An arginine at the edge of the binding site met the starting antibody through both a salt bridge and an aromatic ring. It belonged to the target, a GCN5 family acetyltransferase from Actinomycetes. All structures and effects described here were model predictions, untested by experiment.

Target: MLTVVPVDQASWADLQAIFGDRGDPARCRCQYFKDTPAEWRSGTAEERAERLRAQTADHATGLVAYLGGEPAGWCAVEPRTAYRRLLTSRLVWAGRDEDKADDGVWAVTCFVTRKGFRRQGVSTALAKAAGEFARERGARAVEGYPLVVEPGQKLAWPGELFVGTTGIFADAGFTEVSRPTARRVVMRLTC

Starting Fv: VH: EVKLDETGGGLVQPGRPMKLSCVASGFDFEEANMNWVRQSPEKGLEWVAQIADPWYDSETYYSDSVKGRFTISRDDSKSSVYLQMNNLRVEDMGIYYCTGTLSDDVYWGQGTSVTVSS VL: DVVMTQTPLSLPVSLGDQASISCRSSQSLEDFFFDSNLRWYLQKPGQSPKVLIYKVSNRDSGVPDRFSGSGSGTDFTLKISRVEAEDLGVYFCSQFYDFPITFGGGTKLEIK

In silico complex, binder last:
Amino acid sequence: MLTVVPVDQASWADLQAIFGDRGDPARCRCQYFKDTPAEWRSGTAEERAERLRAQTADHATGLVAYLGGEPAGWCAVEPRTAYRRLLTSRLVWAGRDEDKADDGVWAVTCFVTRKGFRRQGVSTALAKAAGEFARERGARAVEGYPLVVEPGQKLAWPGELFVGTTGIFADAGFTEVSRPTARRVVMRLTC
Amino acid sequence: EVKLDETGGGLVQPGRPMKLSCVASGFDFEEANMNWVRQSPEKGLEWVAQIADPWYDSETYYSDSVKGRFTISRDDSKSSVYLQMNNLRVEDMGIYYCTGTLSDDVYWGQGTSVTVSS
Amino acid sequence: DVVMTQTPLSLPVSLGDQASISCRSSQSLEDFFFDSNLRWYLQKPGQSPKVLIYKVSNRDSGVPDRFSGSGSGTDFTLKISRVEAEDLGVYFCSQFYDFPITFGGGTKLEIK
């Protein structure tokens, strides 16, 4: 049974199990969009883990998925203004005329599926729950910034897959509102 | 100090196999993507194969010129990456470099020479 | 495949000159994180390639500040403000955004 809860209803130990001790999630801890470029270059994996711990202890900054009682996945979801890196993103804003200070628009920026729990619908469940979570907290819209991945395509730099894919967001009811390049889309769920 | 030490090169006849080895030290090998890159006067630098770190299930990728003939593998307990080259062709000759990528860091070995001649 | 085109193929200089090397990719190398997956290498005679610059403009450890990289999207430039004898060799750009990983054809920096 696949269930999703806000992170303040999950243990730190469960969140650590999702991110693991090795690999890209352990080094990133979904901090990229909250760091300046300088902070990202100089930061350590340990520092990013401590920031994640402090953020999730302060309030529900994301959602945790459980599959059969086991921690299985995470997604980051907050008002778009919480993600400093997004506010300066040329790819996110190209061809759009929006108020970047609008706290009524939320973003889902990072998905981590625990090793051993992949391809079991965890990311889609998280994306659906993120829409409901944001709506309950007053969001007028939720955005994702997924990658278009063609069938059979393999990326030499797979770190981009943590933002999610168009399939995940489409299955969660998001629709495309901008396509600045062939591989980059902005998808939105109107609440 | 980072080191990548390639071995196993030499002279081989067309159609025959050869296995290259690379032993790494000075970085966290288990976190790194490992590659083979070859260099020849005619083609310059040419990527051959990659094996991902274990978090990505050590998934393998090959250039079209070597698919079906070459196999990349890794042994994380020995900090080693290998390239099994079957059915070698003259166009496969060159210097083969072992390379590793860990985040923004990129490491290159000194290379091992592969000569394919009858 | 992403084609990497370097110009010039040969760049004769006098010591102390400024040098400029161009690299163009057949498609954008910019990832979602706004980094371009473009590296510059120097291969000195008899040696393997060594990283000079990663992600367009970041000098690798120990690389002198006379080396600078710039560009975005599909157009990238490596500049050397004052060429020294140790800078001679072949410069390559490469991308590692899509498989296959591809390299430019090289630019030989040599004395006039």

Numbering runs sequentially along each chain. Antibody residues are marked heavy or light, and unmarked residues are the target's. That arginine, R118, lay with R22, G23 and D24 opposite heavy CDR-H1 and CDR-H2. Light CDR-L1 reached F33, R90 and E160, while CDR-L3 followed the K154–A156 loop. Each candidate was compared with the parent sequence, the best design up to that point.

## Candidate 1

Heavy Y56H/light I101L changed a CDR-H2 tyrosine that hydrogen-bonded to D24 and packed against D24 and P158, plus a CDR-L3 isoleucine that grazed A156. The pair was predicted to impair binding severely. The leucine still grazed A156, but the histidine kept only P158, perhaps being too short to reach D24. Neither mutation was tested alone.

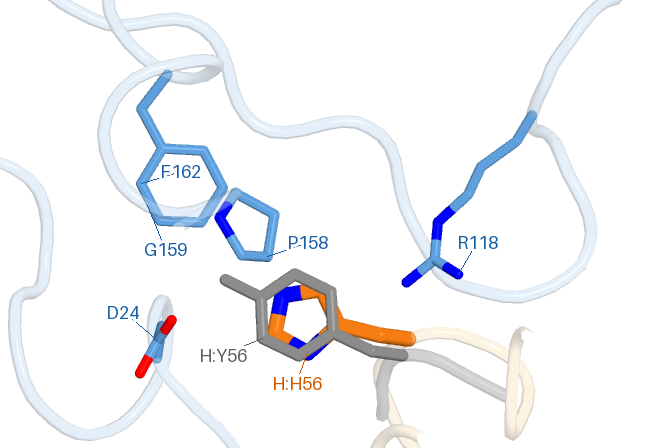
Heavy Y56H near D24 and P158, with the old side chain gray, the new one orange and target residues blue. In every panel, a dashed line is a polar contact in that particular model; only those that persist from model to model count as bonds in the text.

## Candidate 2

Heavy D57S replaced the CDR-H2 aspartate that formed a salt bridge with R118. Binding was predicted to suffer greatly. Serine hardly reached R118, and a new hydrogen bond from light D35 to Y32 did not compensate. The arginine probably needed a negative partner.

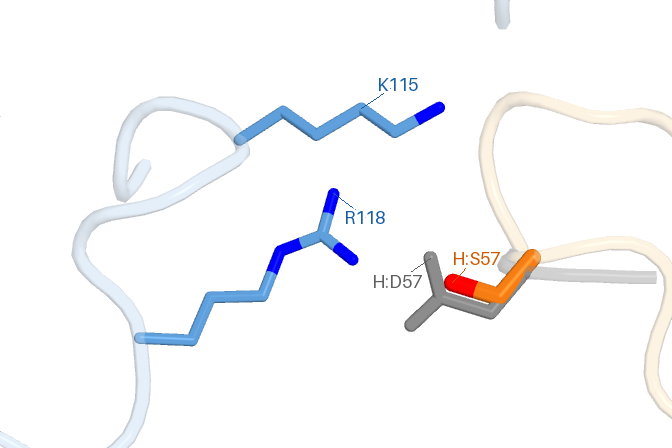
Heavy D57S beside K115 and R118.

## Candidate 3

Heavy D57A/S103W altered the same R118 partner and a CDR-H3 serine that brushed R27. A steep decline in binding was predicted, and no reliable pose emerged. Losing the charge may have sufficed, as in candidate 2, though the bulky tryptophan could have contributed.

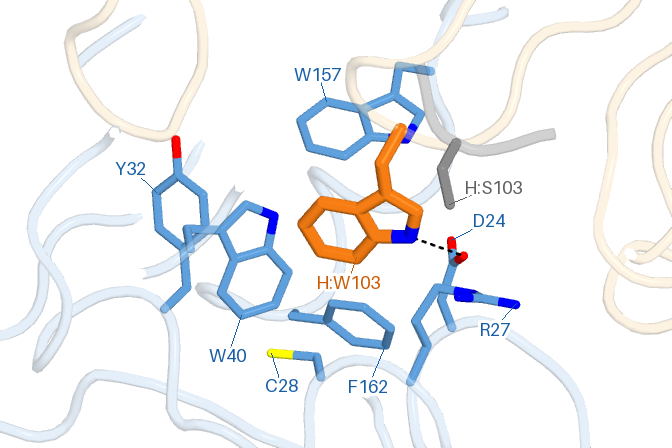
Heavy S103W among D24, R27, W40 and W157.

## Candidate 4

In heavy D28T/Y56H, the original CDR-H1 aspartate had paired with R22, and the tyrosine had held D24 and P158. This combination was predicted to impair binding sharply, leaving the antibody's placement uncertain. Heavy Y56H had now appeared in two poor candidates, which cast suspicion on it without isolating it.

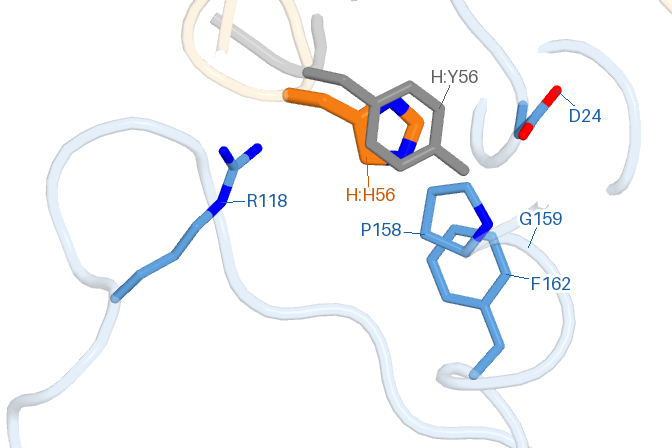
Heavy Y56H with D24, P158 and F162.

## Candidate 5

Heavy W55D removed a CDR-H2 tryptophan that lay against G23, P25, R118 and F162, with its backbone hydrogen-bonded to R118. The mutation was predicted to impair binding drastically, and the complex could not be placed with confidence. A small carboxylate presumably could not replace a broad ring on this surface, even with an arginine nearby.

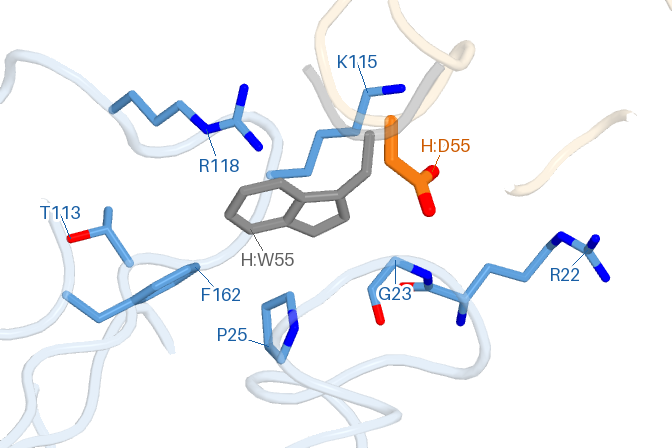
Heavy W55D laid onto the parent's pose, near G23, P25, R118 and F162.

## Candidate 6

Light I101A shortened the CDR-L3 residue that only skimmed A156. It was predicted to impair binding. Alanine made no lasting target contact, and heavy W55 stopped packing against R118. The direct contacts explained little; the isoleucine may have supported the surrounding loops.

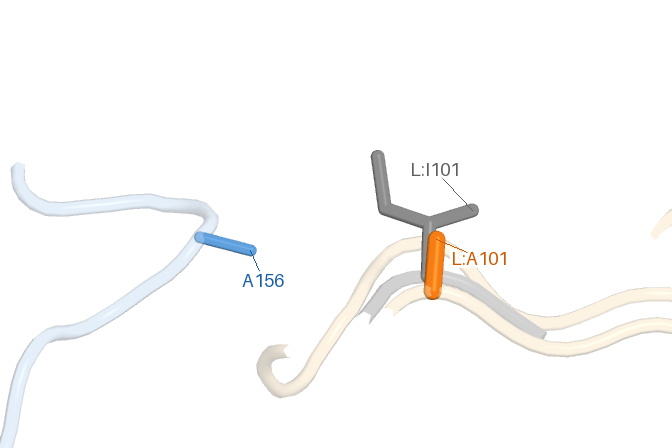
Light I101A next to A156.

## Candidate 7

Heavy W55D/light E30D combined removal of the ring from G23, P25, R118 and F162 with shortening of a CDR-L1 glutamate, which had a salt bridge to R90 and a backbone hydrogen bond to R184. Predicted binding fell heavily. Heavy D55 retained just the backbone bond to R118, while light D30 scarcely touched R90 and L91. Heavy Y56 also lost D24, and heavy D57 its R118 bridge, suggesting that the tryptophan had steadied its neighbours.

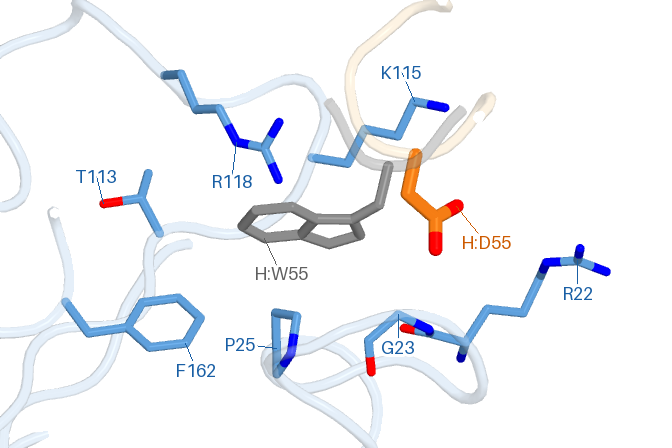
Heavy W55D facing G23, P25, R118 and F162.

## Candidate 8

Heavy D28W/S103W put tryptophans in place of a salt bridge to R22 and a faint contact with R27. Together they were predicted to impair binding badly, with no dependable pose. Crowding or lost charge was plausible, but the two could not be separated.

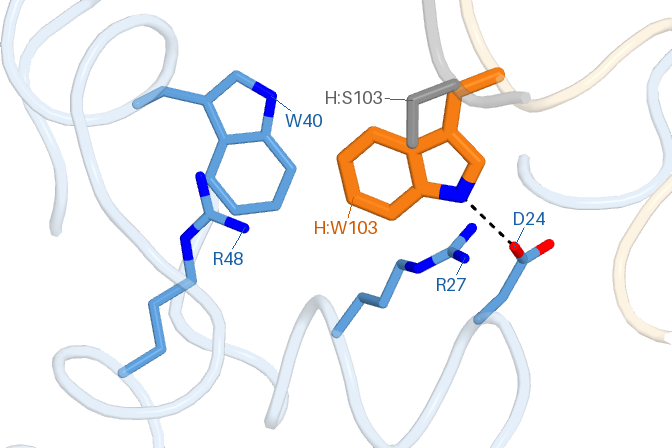
Heavy S103W near D24, R27, W40 and R48.

## Candidate 9

Heavy W55S/light D98Y exchanged the tryptophan covering G23, P25, R118 and F162, and a CDR-L3 aspartate paired with R183. The prediction was a large loss of binding. Tyrosine packed against Q153, L155 and R183 and hydrogen-bonded to the last, and heavy D57 gained a bridge to K115. Serine, however, kept only the backbone bond to R118, so the missing ring was again the likely cause.

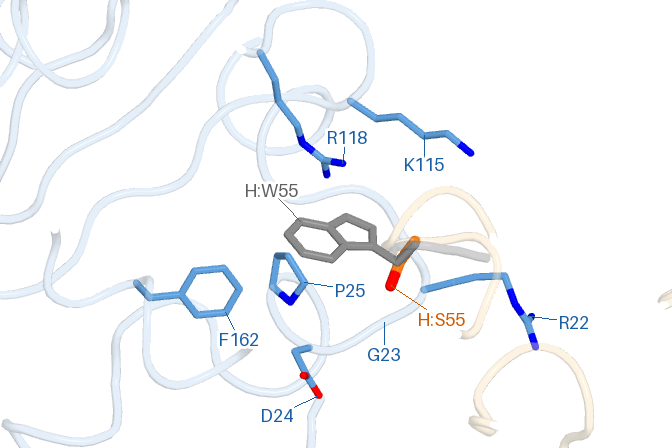
Heavy W55S opposite G23, P25, R118 and F162.

## Candidate 10

Heavy S103M/light D98S changed the serine brushing R27 and the aspartate bridging to R183. Binding was predicted to stay about the same. Methionine packed against R27, while the new serine lost the bridge and only grazed A156. Either that bridge mattered little or the added packing offset it.

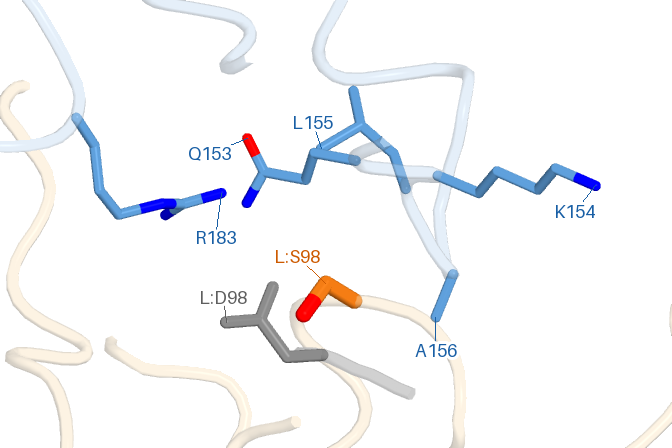
Light D98S near A156 and R183.

## Candidate 11

Light F96V reduced a CDR-L3 phenylalanine in marginal contact with A156 and W157. No appreciable change in binding was predicted. Valine touched both just as lightly, so the ring apparently contributed little.

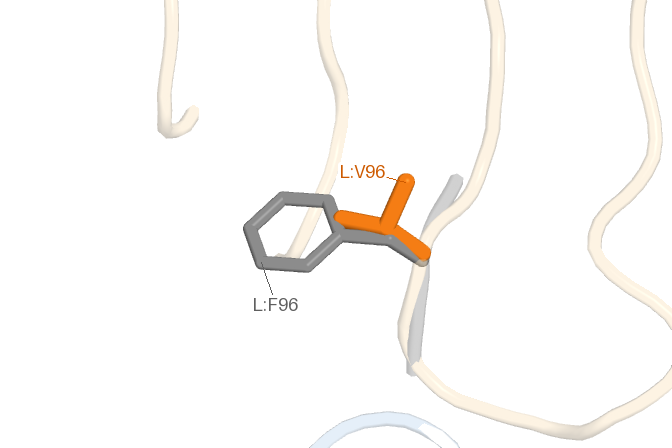
Light F96V, with no target residue close enough to draw.

## Candidate 12

Heavy S103A/light D98L revisited the faint R27 contact and the R183 salt bridge. Predicted binding was essentially unchanged. Alanine had no persistent contact, leucine rested against Q153, and light F99 gained a backbone hydrogen bond with K154. With candidate 10, this suggested that the R183 bridge was replaceable.

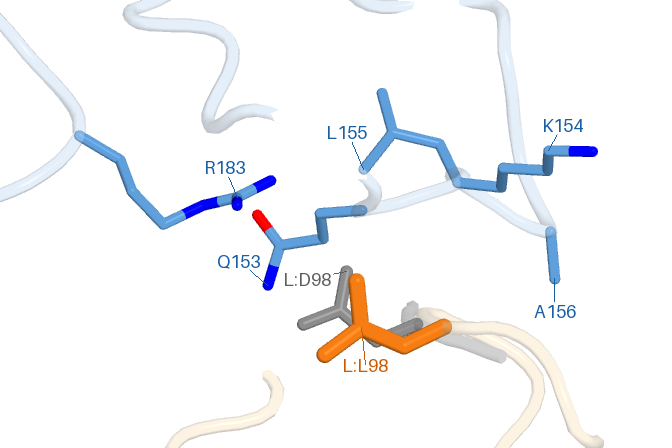
Light D98L beside Q153 and R183.

## Candidate 13

Heavy E31D/A52E shortened a CDR-H1 glutamate that packed against R22, bridged to R22 and R27, and hydrogen-bonded to the G23 backbone. It also enlarged a CDR-H2 alanine with no stable contact. The pair was predicted to improve binding and became the parent sequence.

Aspartate kept the polar contacts without the R22 packing, and the new glutamate just reached P158. Light F34 gained packing against W157, while heavy E59 lost its bridge to K154. These shifts did not clearly explain the gain or assign it to either mutation.

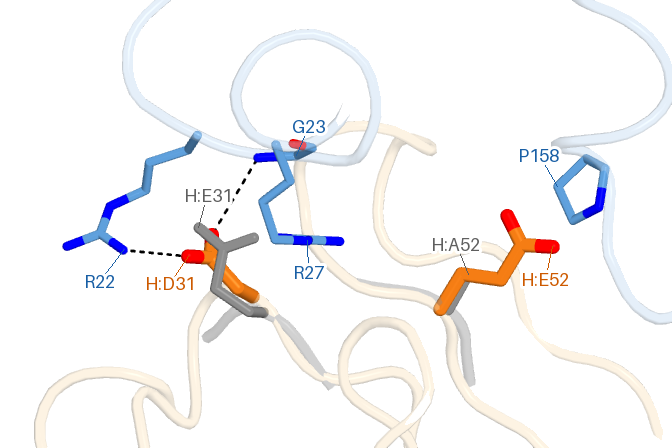
Heavy E31D/A52E with R22, G23, R27 and P158.

## Candidate 14

Heavy D31L/D57Y replaced the acid engaging R22, R27 and the G23 backbone, along with the acid paired with R118. This was predicted to impair binding profoundly, and no convincing pose remained. Neither replacement could form a salt bridge, which probably left these arginines poorly matched.

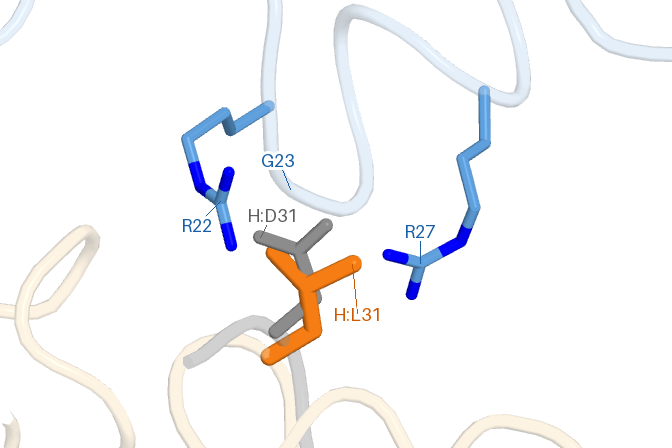
Heavy D31L near R22, G23 and R27.

## Candidate 15

Light F99L changed a CDR-L3 phenylalanine lying against L155 and A156. Leucine was predicted to improve binding and was carried forward. It packed against K154 and A156 and made a backbone-to-backbone hydrogen bond with K154. Heavy N33 and heavy Q50 gained hydrogen bonds to the A156 backbone, and heavy Y56 to that of G159, although heavy D28 lost its R22 bridge. A smaller, still hydrophobic side chain may have let the target loop settle closer.

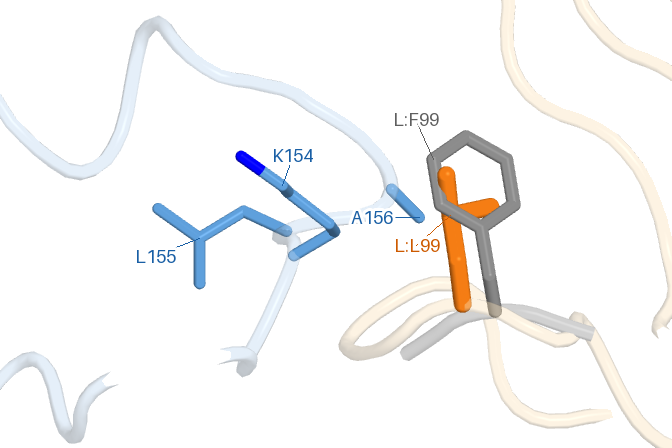
Light F99L along K154, L155 and A156.

## Candidate 16

Light L99N made the residue holding K154 and A156 polar at a similar size. The change was predicted to impair binding. Asparagine kept the A156 packing but lost K154, and the hydrogen bonds from heavy N33, heavy Q50 and light Y97 to A156 disappeared. Leucine's nonpolar character therefore seemed to matter as well as its size.

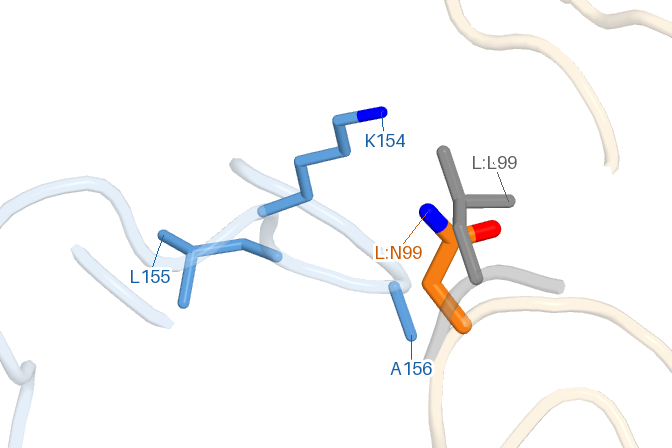
Light L99N along K154, L155 and A156.

## Candidate 17

Light D31N/F96N altered a CDR-L1 aspartate that packed against and bridged to R184 but sat near the like-charged E160, and a phenylalanine that now rested on A156. The combination was predicted to improve binding and was kept.

Light N31 hydrogen-bonded to T181 and the backbones of A182 and R183, packed against R183, and bonded to R184 through its own backbone. Light N96 only grazed A156. Light F32 shifted from L91, V92 and Y145 to L147 and E160. The neutral amide plausibly relieved repulsion while adding hydrogen bonds, though neither mutation was tested separately.

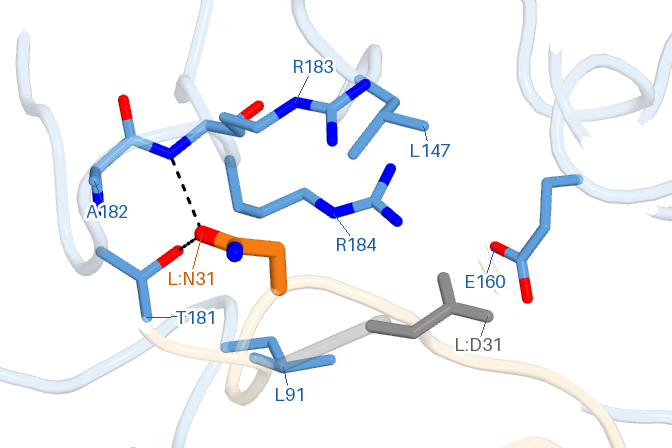
Light D31N among E160, T181, A182, R183 and R184.

## What the predictions favored

Candidate 17 was the best design, carrying heavy E31D/A52E and light D31N/F96N/F99L. It was predicted to bind far better than the starting antibody, with a confidently modelled interface.

Final Fv: VH: EVKLDETGGGLVQPGRPMKLSCVASGFDFEDANMNWVRQSPEKGLEWVAQIEDPWYDSETYYSDSVKGRFTISRDDSKSSVYLQMNNLRVEDMGIYYCTGTLSDDVYWGQGTSVTVSS VL: DVVMTQTPLSLPVSLGDQASISCRSSQSLENFFFDSNLRWYLQKPGQSPKVLIYKVSNRDSGVPDRFSGSGSGTDFTLKISRVEAEDLGVYFCSQNYDLPITFGGGTKLEIK

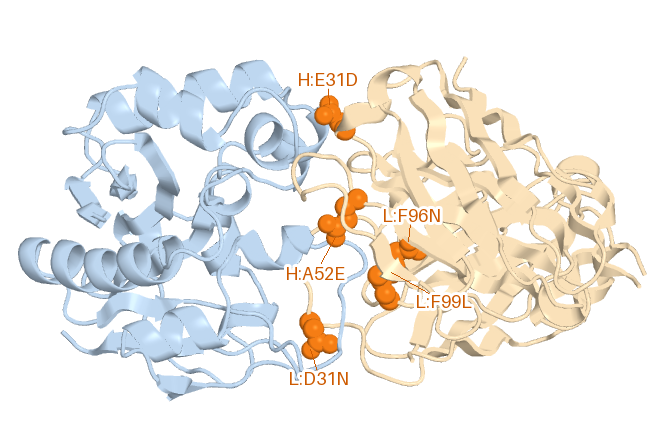
The final complex, with the target pale blue, the antibody pale orange and side chains changed from the start as orange spheres.

On the heavy chain, the predictions favored a large aromatic at heavy W55 against G23, P25 and R118, and an acid at heavy D57 for K115 and R118. Less directly, they supported a tyrosine at heavy Y56 to reach D24 and an acid at heavy D31 for R22 and R27.

On the light chain, they favored a compact hydrophobic residue at light L99 against K154 and A156, bulk at light I101, and probably a neutral amide at light N31 for the T181–R184 loop. The aromatics light F32, F33 and F34 covered the surface around Y32, F33 and E160, but were never varied. Light positions 96 and 98 appeared tolerant.

The changes to avoid were shrinking heavy W55 or light I101, neutralizing heavy D57, and making light L99 polar. Histidine at heavy position 56 and tryptophan at heavy position 103 also fared poorly, although only ever alongside other mutations.